Substitutions in a nanobody against holo-[acyl-carrier-protein] synthase

Target, holo-[acyl-carrier-protein] synthase from Eubacteriales: MLYTGIDLTEIDRIRRAARNPRFVTRVFSAEEQAYFAGQKDPFPSMAACFAAKEAFSKALGTGVRGFKLAEVSVVHDAFGAPRLRLSGAAAQRAEERGILELSLSLTHTDALAAAVVVAIGRPGLQEGV

Starting nanobody, numbered sequentially rather than by an antibody scheme: QVQLQESGGGLVQPGGSLRLSCAASGRISDDYNISWFRQAPGKEREFVAVAHKGTGLTFYADSVQGRFTVSRDDAKNTVYLQMNSLKPEDTAVYYCAIAVMRGGRGIYDYWGQGTQVTVSA

Modelled complex:
């Protein structure tokens, strides 16, 4: 079973929201925050990570319900490719949906960040409908 | 070449406060950010806090949110970590570090020697 979610996030929206430090702490994991700290201009990456969390929520079909956004963390592998790492209630929701694998792609322009989440769930029983 | 020197560590009782400083010297030619990390005995080094230079953003690990305050003095190339309501779990060597951009990513290549913070009853 394939699940998909996509989100577009305005970078200026994130710039404005980040004026409140509680937004940053509530939305972003410590790993994400360490990543942003190393960037000259963190807002495009912050917007992309926010879009990834929203896209994940859409892929599960529930919106942002019953888990914290920081529990859906964007991490980077040794080659710099982005991945989702789930914890807490977010991981539990993915397990309840039977999610086996998650894939993430990110991009941005000067104004917008975009995230696509594709999830593979357990094969369902099909009754020839 | 850049050098980082932490100071202000010590022994403190639970509930106490300390203020750490990190002074940077040498060639700092770009918008580098000085971040705070800590390493407790037998644990991996973990991110604590940063005051982002260009944007004014502050980032904190969940474990220190509301108790620690990070700040910077750009004229002195110095960052500060005000640690309040200290707990035994805060016992660690505290480091400052500078991220250097490599291939569009920040990598922490420059580290100070560290300053010991011990919170003990």
């Amino acid at each position: 079973m394939l699940y998909t979610g996509i989100d577009l996030t305005e970078i200026d929206r994130i710039r404005r929201a980040a004026r409140n430090p509680r937004f940053v702490t509530r939305v972003f994991s410590a790993e994400e925050q360490a990543y942003f700290a190393g960037q000259k201009d963190p807002f495009p990456s912050m917007a992309a990570c926010f879009a990834a969390k929203e896209a994940f929520s859409k892929a599960l079909g529930t919106g942002v319900r019953g888990f914290k956004l920081a529990e859906v963390s964007v991490v980077h592998d040794a080659f710099g490719a982005p991945r989702l790492r789930l914890s807490g209630a977010a991981a539990q929701r993915a397990e309840e949906r039977g999610i086996l694998e998650l894939s993430l792609s990110l991009t941005h322009t000067d104004a917008l960040a975009a995230a696509v989440v594709v999830a593979i769930g357990r094969p369902g029983l099909q009754e020839g409908v | 070449q850049v050098q980082l020197q932490e100071s202000g560590g010590g022994l403190v009782q639970p509930g106490g406060s300390l203020r750490l400083s990190c002074a940077a010297s040498g060639r700092i030619s770009d918008d580098y950010n000085i971040s705070w990390f800590r390493q407790a005995p037998g644990k991996e080094r973990e991110f604590v806090a940063v005051a982002h230079k260009g944007t004014g953003l502050t980032f904190y690990a969940d474990s220190v949110q509301g108790r620690f305050t990070v700040s910077r003095d750009d004229a002195k190339n110095t960052v500060y970590l005000q640690m309040n309501s200290l707990k035994p779990e805060d016992t660690a060597v505290y480091y400052c570090a500078i991220a250097v951009m490599r291939g569009g990513r920040g990598i922490y290549d420059y580290w100070g020697q560290g300053t010991q913070v011990t919170v003990s009853a």

Nothing here was measured; all structures and binding effects are computed predictions.

1. The first mutant was p.Leu57Arg/p.Arg105Gly. Binder Leu57 (CDR2) lay against target Ala18, Phe43 and Met46, and Arg105 (CDR3) against target Gly80. The mutant was predicted to lose much affinity relative to the starting baseline. It had no reliable placement on the target. A charge on that greasy patch may have been costly, though either substitution could have been responsible.

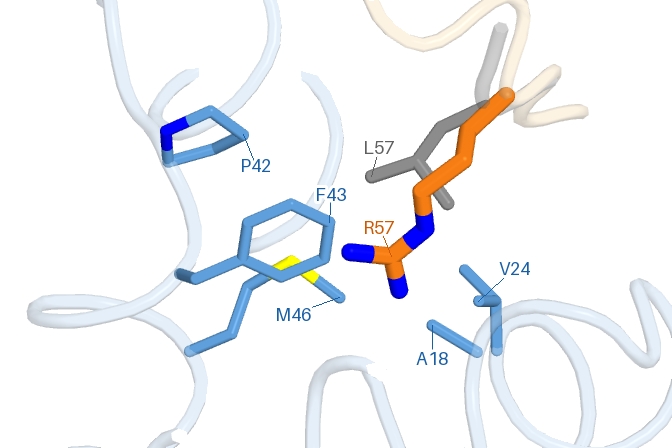
p.Leu57Arg overlaid on the baseline pose near target Ala18, Phe43 and Met46, with the old side chain gray, the new orange and target residues blue. In every panel, a dashed line is a polar contact in that particular model; the text goes by what most predictions agree on, which may be fewer bonds.

2. In p.His52Phe, the original CDR2 histidine touched target Ala37 and Pro42 and hydrogen-bonded to the Gln39 backbone. The modelled grip was far firmer, and this became the baseline. Phenylalanine kept Ala37 and Pro42 and added target Phe36, while binder Asn33 took over the Gln39 bond. A nonpolar ring probably suited this hydrophobic site better.

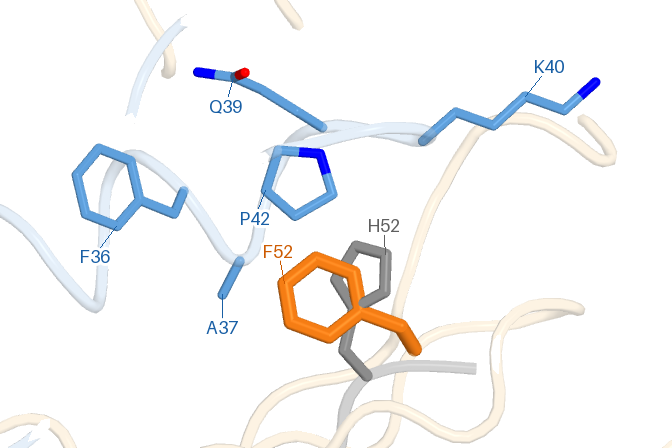
p.His52Phe beside target Phe36, Ala37, Gln39 and Pro42.

3. Next came p.Asn33Val/p.Arg105Met. Asn33 (CDR1) hydrogen-bonded to the target backbone at Ala37 and Gln39; Arg105 did so at Ala78 and touched Gly80. Against the baseline, the mutant lost heavily on predicted affinity. No dependable complex emerged. Neither new side chain could donate those bonds, a plausible but unseparated cause.

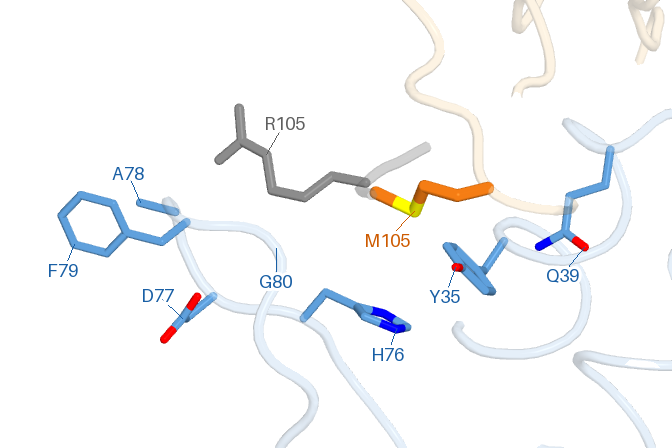
p.Arg105Met overlaid on the baseline pose near target Ala78, Phe79 and Gly80.

4. For p.Leu57Met/p.Gly104Ala, Leu57 rested on target Phe43, and Gly104 (CDR3) only grazed target Tyr35. Predicted affinity came out about even, so the baseline stayed. Methionine kept the Phe43 contact, as expected of a similar hydrophobe. New backbone hydrogen bonds, from Ala104 to target Tyr35 and binder Tyr108 to target Gly38, brought no evident benefit.

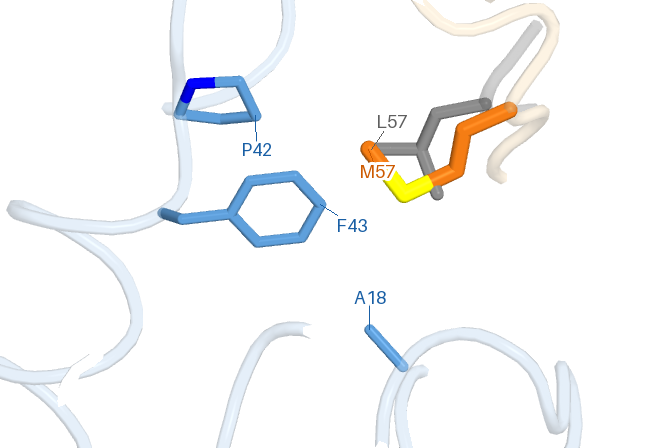
p.Leu57Met beside target Ala18, Pro42 and Phe43.

5. p.Phe52Met/p.Phe59His changed CDR2 rings that covered target Phe36, Ala37 and Pro42 (Phe52) and Val24, Gln33, Phe36 and Met46 (Phe59). The binder badly underperformed the baseline in the prediction. Its position was uncertain, perhaps because both substitutions weakened the same hydrophobic cluster.

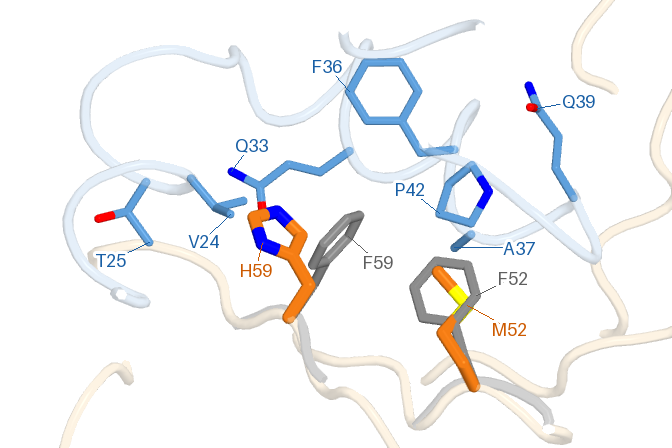
p.Phe52Met/p.Phe59His overlaid on the baseline pose near target Val24, Phe36 and Pro42.

6. p.Phe52Thr altered only the residue facing target Phe36, Ala37 and Pro42. Binding was expected to be far weaker than the baseline's. No convincing pose was found; threonine was probably too short and polar to replace the ring.

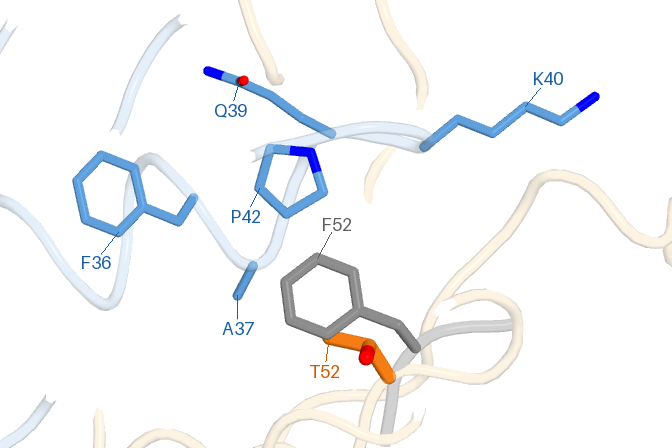
p.Phe52Thr near target Phe36, Ala37 and Pro42.

7. In p.Gly54Ser/p.Leu57Tyr, Gly54 (CDR2) had no lasting target contact and Leu57 touched target Phe43. The mutant gained predicted affinity and became the baseline. Ser54 met target Lys40 and hydrogen-bonded to its backbone. Tyr57 reached across target Ala18, Arg19 and Phe43 and bonded to the Arg15 backbone, while binder Phe59 shifted from target Gln33 and Phe36 toward Pro42 and Phe43. Either added hydroxyl, or the broader ring, could have helped.

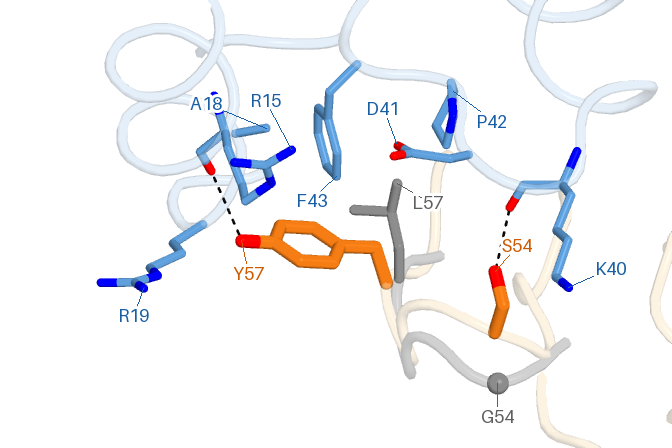
p.Gly54Ser/p.Leu57Tyr among target Arg15, Ala18, Arg19, Lys40 and Phe43.

8. p.Phe52His/p.Tyr57Leu restored starting residues in place of Phe52, on target Phe36, Ala37 and Pro42, and Tyr57, spanning target Arg15, Ala18, Arg19 and Phe43. The modelled hold was far looser than the baseline's. His52 bonded to the target's Gln39 backbone but missed Phe36, and Leu57 fell short of Arg15 and Arg19. Ser54 alone evidently could not compensate.

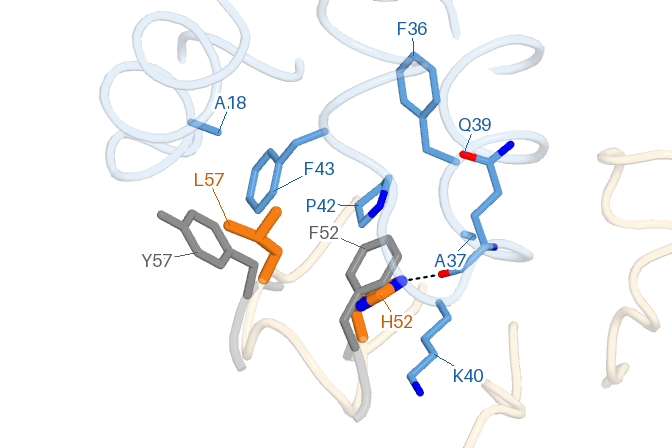
p.Phe52His/p.Tyr57Leu near target Ala18, Phe36, Pro42 and Phe43.

9. p.Phe52Leu put an aliphatic side chain where the ring met target Phe36, Ala37 and Pro42. It lost to the baseline on predicted affinity by a wide margin. Leucine missed Phe36, and binder Tyr57 slipped off target Arg15 and Arg19. Hydrophobicity alone seemed insufficient without the ring's size and flat shape.

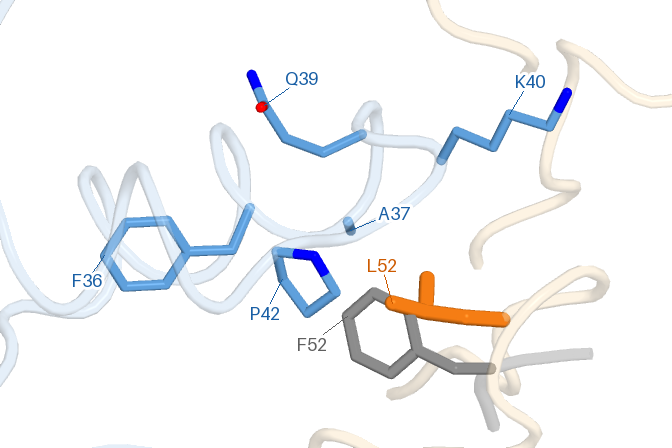
p.Phe52Leu beside target Phe36, Ala37 and Pro42.

10. With p.Arg105Phe, the outgoing arginine lay against target His76 and Gly80. Computed affinity came out roughly level, leaving the baseline unchanged. Phenylalanine kept these contacts and added target Tyr35, suggesting that the positive charge was dispensable.

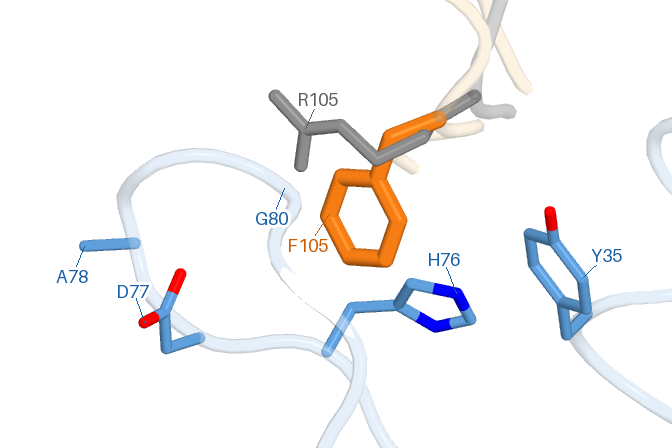
p.Arg105Phe beside target Tyr35, His76 and Gly80.

11. p.Asp30Ser/p.Gly106Val changed CDR1 and CDR3 residues that had no persistent target contact. The binder outperformed the baseline in the prediction and replaced it. Val106 settled against target Tyr35 and Gly38, and binder Tyr108 gained a bond to the Gly38 backbone. Ser30 stayed clear of the target, making valine the likelier contributor, though it was not tested alone.

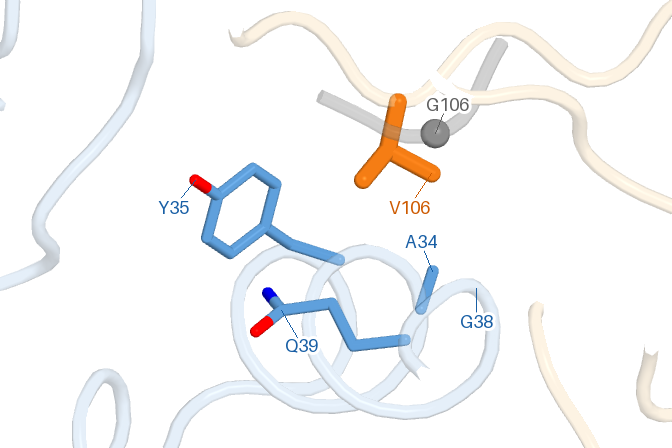
p.Gly106Val beside target Tyr35 and Gly38.

12. In p.Phe52Ala/p.Tyr57Asn, the original rings covered target Phe36, Ala37 and Pro42, and Arg15, Ala18, Arg19 and Phe43, respectively. Expected binding was far weaker than the baseline's. The binder could not be placed reliably, presumably because much of its packing surface was gone.

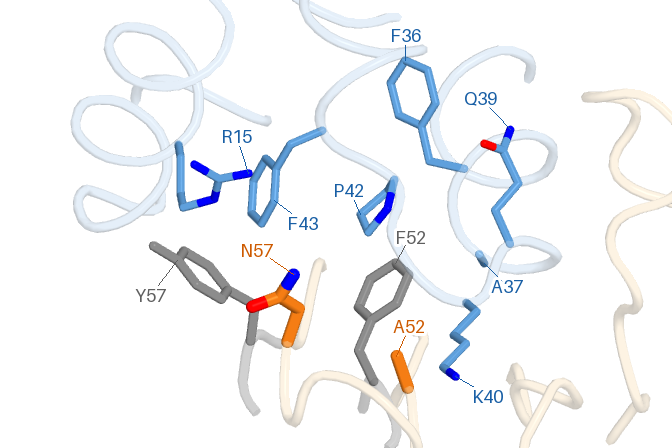
p.Phe52Ala/p.Tyr57Asn overlaid on the baseline pose near target Arg15, Phe36, Pro42 and Phe43.

13. p.Val106Trp enlarged the residue touching target Tyr35 and Gly38. The mutant roughly kept its predicted affinity, and valine was retained. Tryptophan contacted target Tyr35 and Gln39, with its backbone bonding to Tyr35, but binder Arg105 lost its bond to target Ala78. The gains and losses may have cancelled.

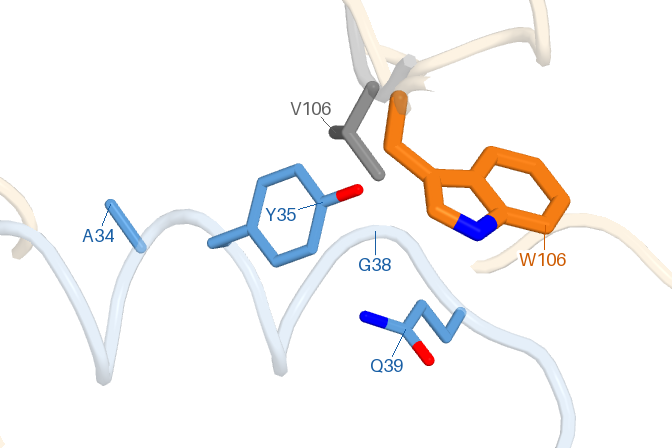
p.Val106Trp beside target Tyr35, Gly38 and Gln39.

14. For p.Phe52Tyr/p.Arg105His, Phe52 sat on target Phe36, Ala37 and Pro42, while Arg105 lay along target Ala78, Phe79 and Gly80, bonding to the Ala78 backbone. The modelled grip was much less firm than the baseline's. Tyr52 hydrogen-bonded to the Phe36 and Ala37 backbone instead of packing against Phe36, and binder Asn33 lost its Ala37 bond. His105 still engaged Ala78 and Gly80. The tyrosine hydroxyl may have disturbed a snug fit, though its effect was not isolated.

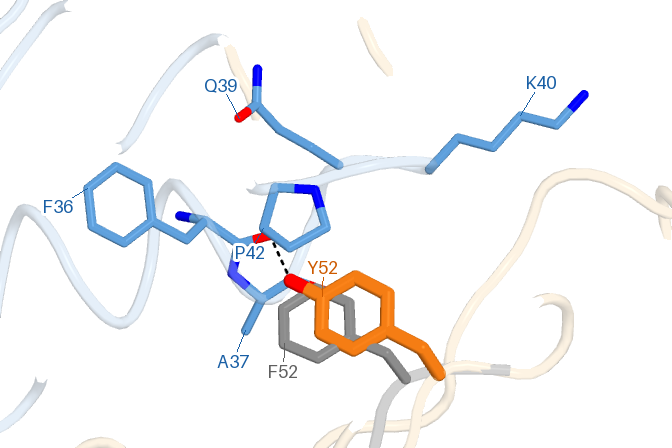
p.Phe52Tyr beside target Phe36, Ala37, Lys40 and Pro42.

15. p.Asn33Glu/p.Phe52Leu replaced the amide bonded to the target's Ala37 and Gln39 backbone and the ring on Phe36, Ala37 and Pro42. Against the baseline, it lost heavily on predicted affinity. No trustworthy arrangement emerged. Leu52 had already been costly alone, and a carboxylate would probably pair poorly with backbone carbonyls.

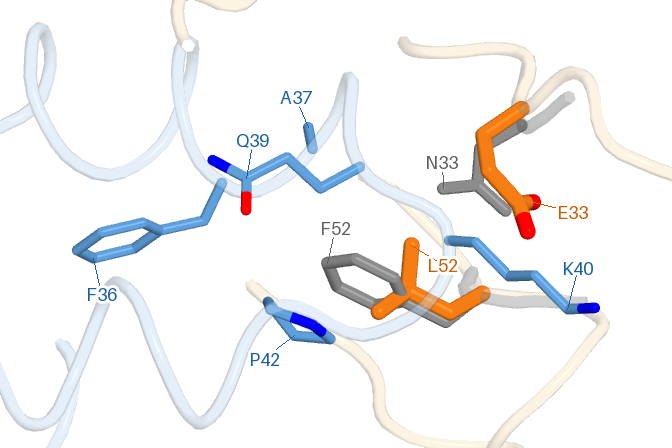
p.Asn33Glu/p.Phe52Leu overlaid on the baseline pose near target Phe36, Ala37 and Gln39.

16. In p.Asp31Tyr/p.Phe52Leu, Asp31 (CDR1) formed a salt bridge with target Lys40, and Phe52 contacted target Phe36, Ala37 and Pro42. Predicted affinity came out behind the baseline's. Tyr31 touched Lys40 without the charge pairing, and Leu52 kept only Pro42. The contacts did not explain why this drop was milder than for Leu52 alone on an earlier baseline.

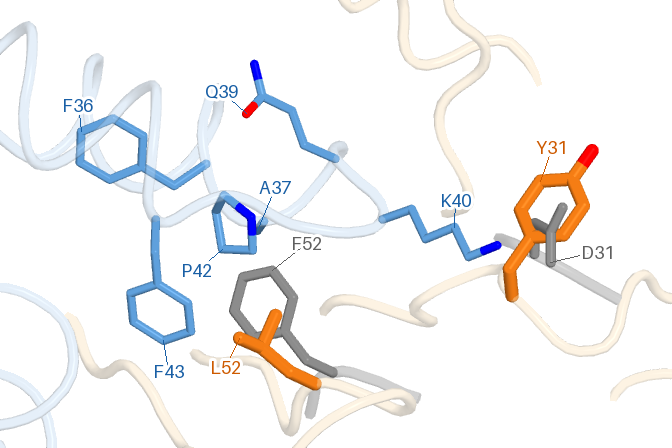
p.Asp31Tyr/p.Phe52Leu near target Phe36, Lys40 and Pro42.

17. p.Thr58Lys changed a CDR2 residue without a stable target contact. The binder was predicted to perform like the baseline, which stayed. Lysine found no partner either, probably explaining the tie.

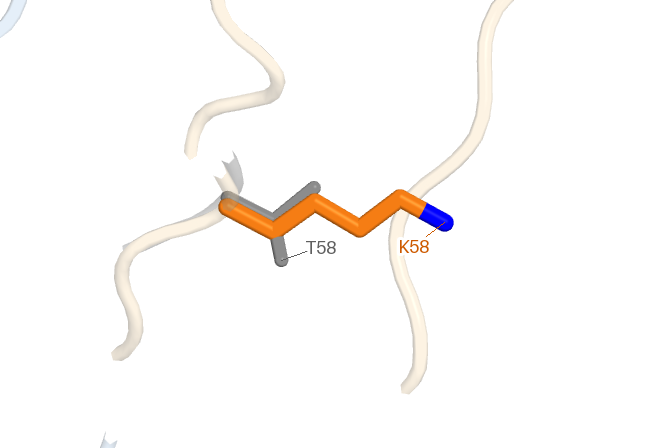
p.Thr58Lys, with no target residue close enough to draw.

The best design was mutant 11, carrying p.Asp30Ser/p.His52Phe/p.Gly54Ser/p.Leu57Tyr/p.Gly106Val. It had a confidently modelled interface and far stronger predicted binding than the start.

Final sequence: QVQLQESGGGLVQPGGSLRLSCAASGRISSDYNISWFRQAPGKEREFVAVAFKSTGYTFYADSVQGRFTVSRDDAKNTVYLQMNSLKPEDTAVYYCAIAVMRGGRVIYDYWGQGTQVTVSA

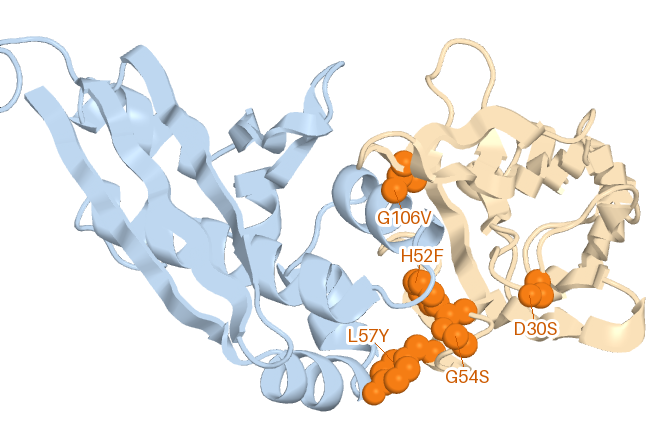
The final complex, with the target pale blue, the binder pale orange and side chains differing from the start as orange spheres.

The predictions favored an aromatic CDR2 on this target's hydrophobic patch. Binder Phe52, against target Phe36, Ala37 and Pro42, was the clearest requirement. Tyr57 near target Arg15, Ala18, Arg19 and Phe43 was favored together with Ser54 at the target's Lys40 backbone. Phe59 covered target Val24, Pro42, Phe43 and Met46, though it was never changed alone.

Around that core, the best models kept binder Asn33 bonded to the target backbone, Asp31 paired with target Lys40, and a hydrophobic residue, valine or tryptophan, at binder position 106 against target Tyr35. Binder positions 58 and 105 tolerated lysine and phenylalanine, respectively. The predictions argued most strongly against smaller, aliphatic or more polar replacements for Phe52. On evidence from combined substitutions only, they also discouraged arginine or asparagine at binder position 57 and the loss of Asn33.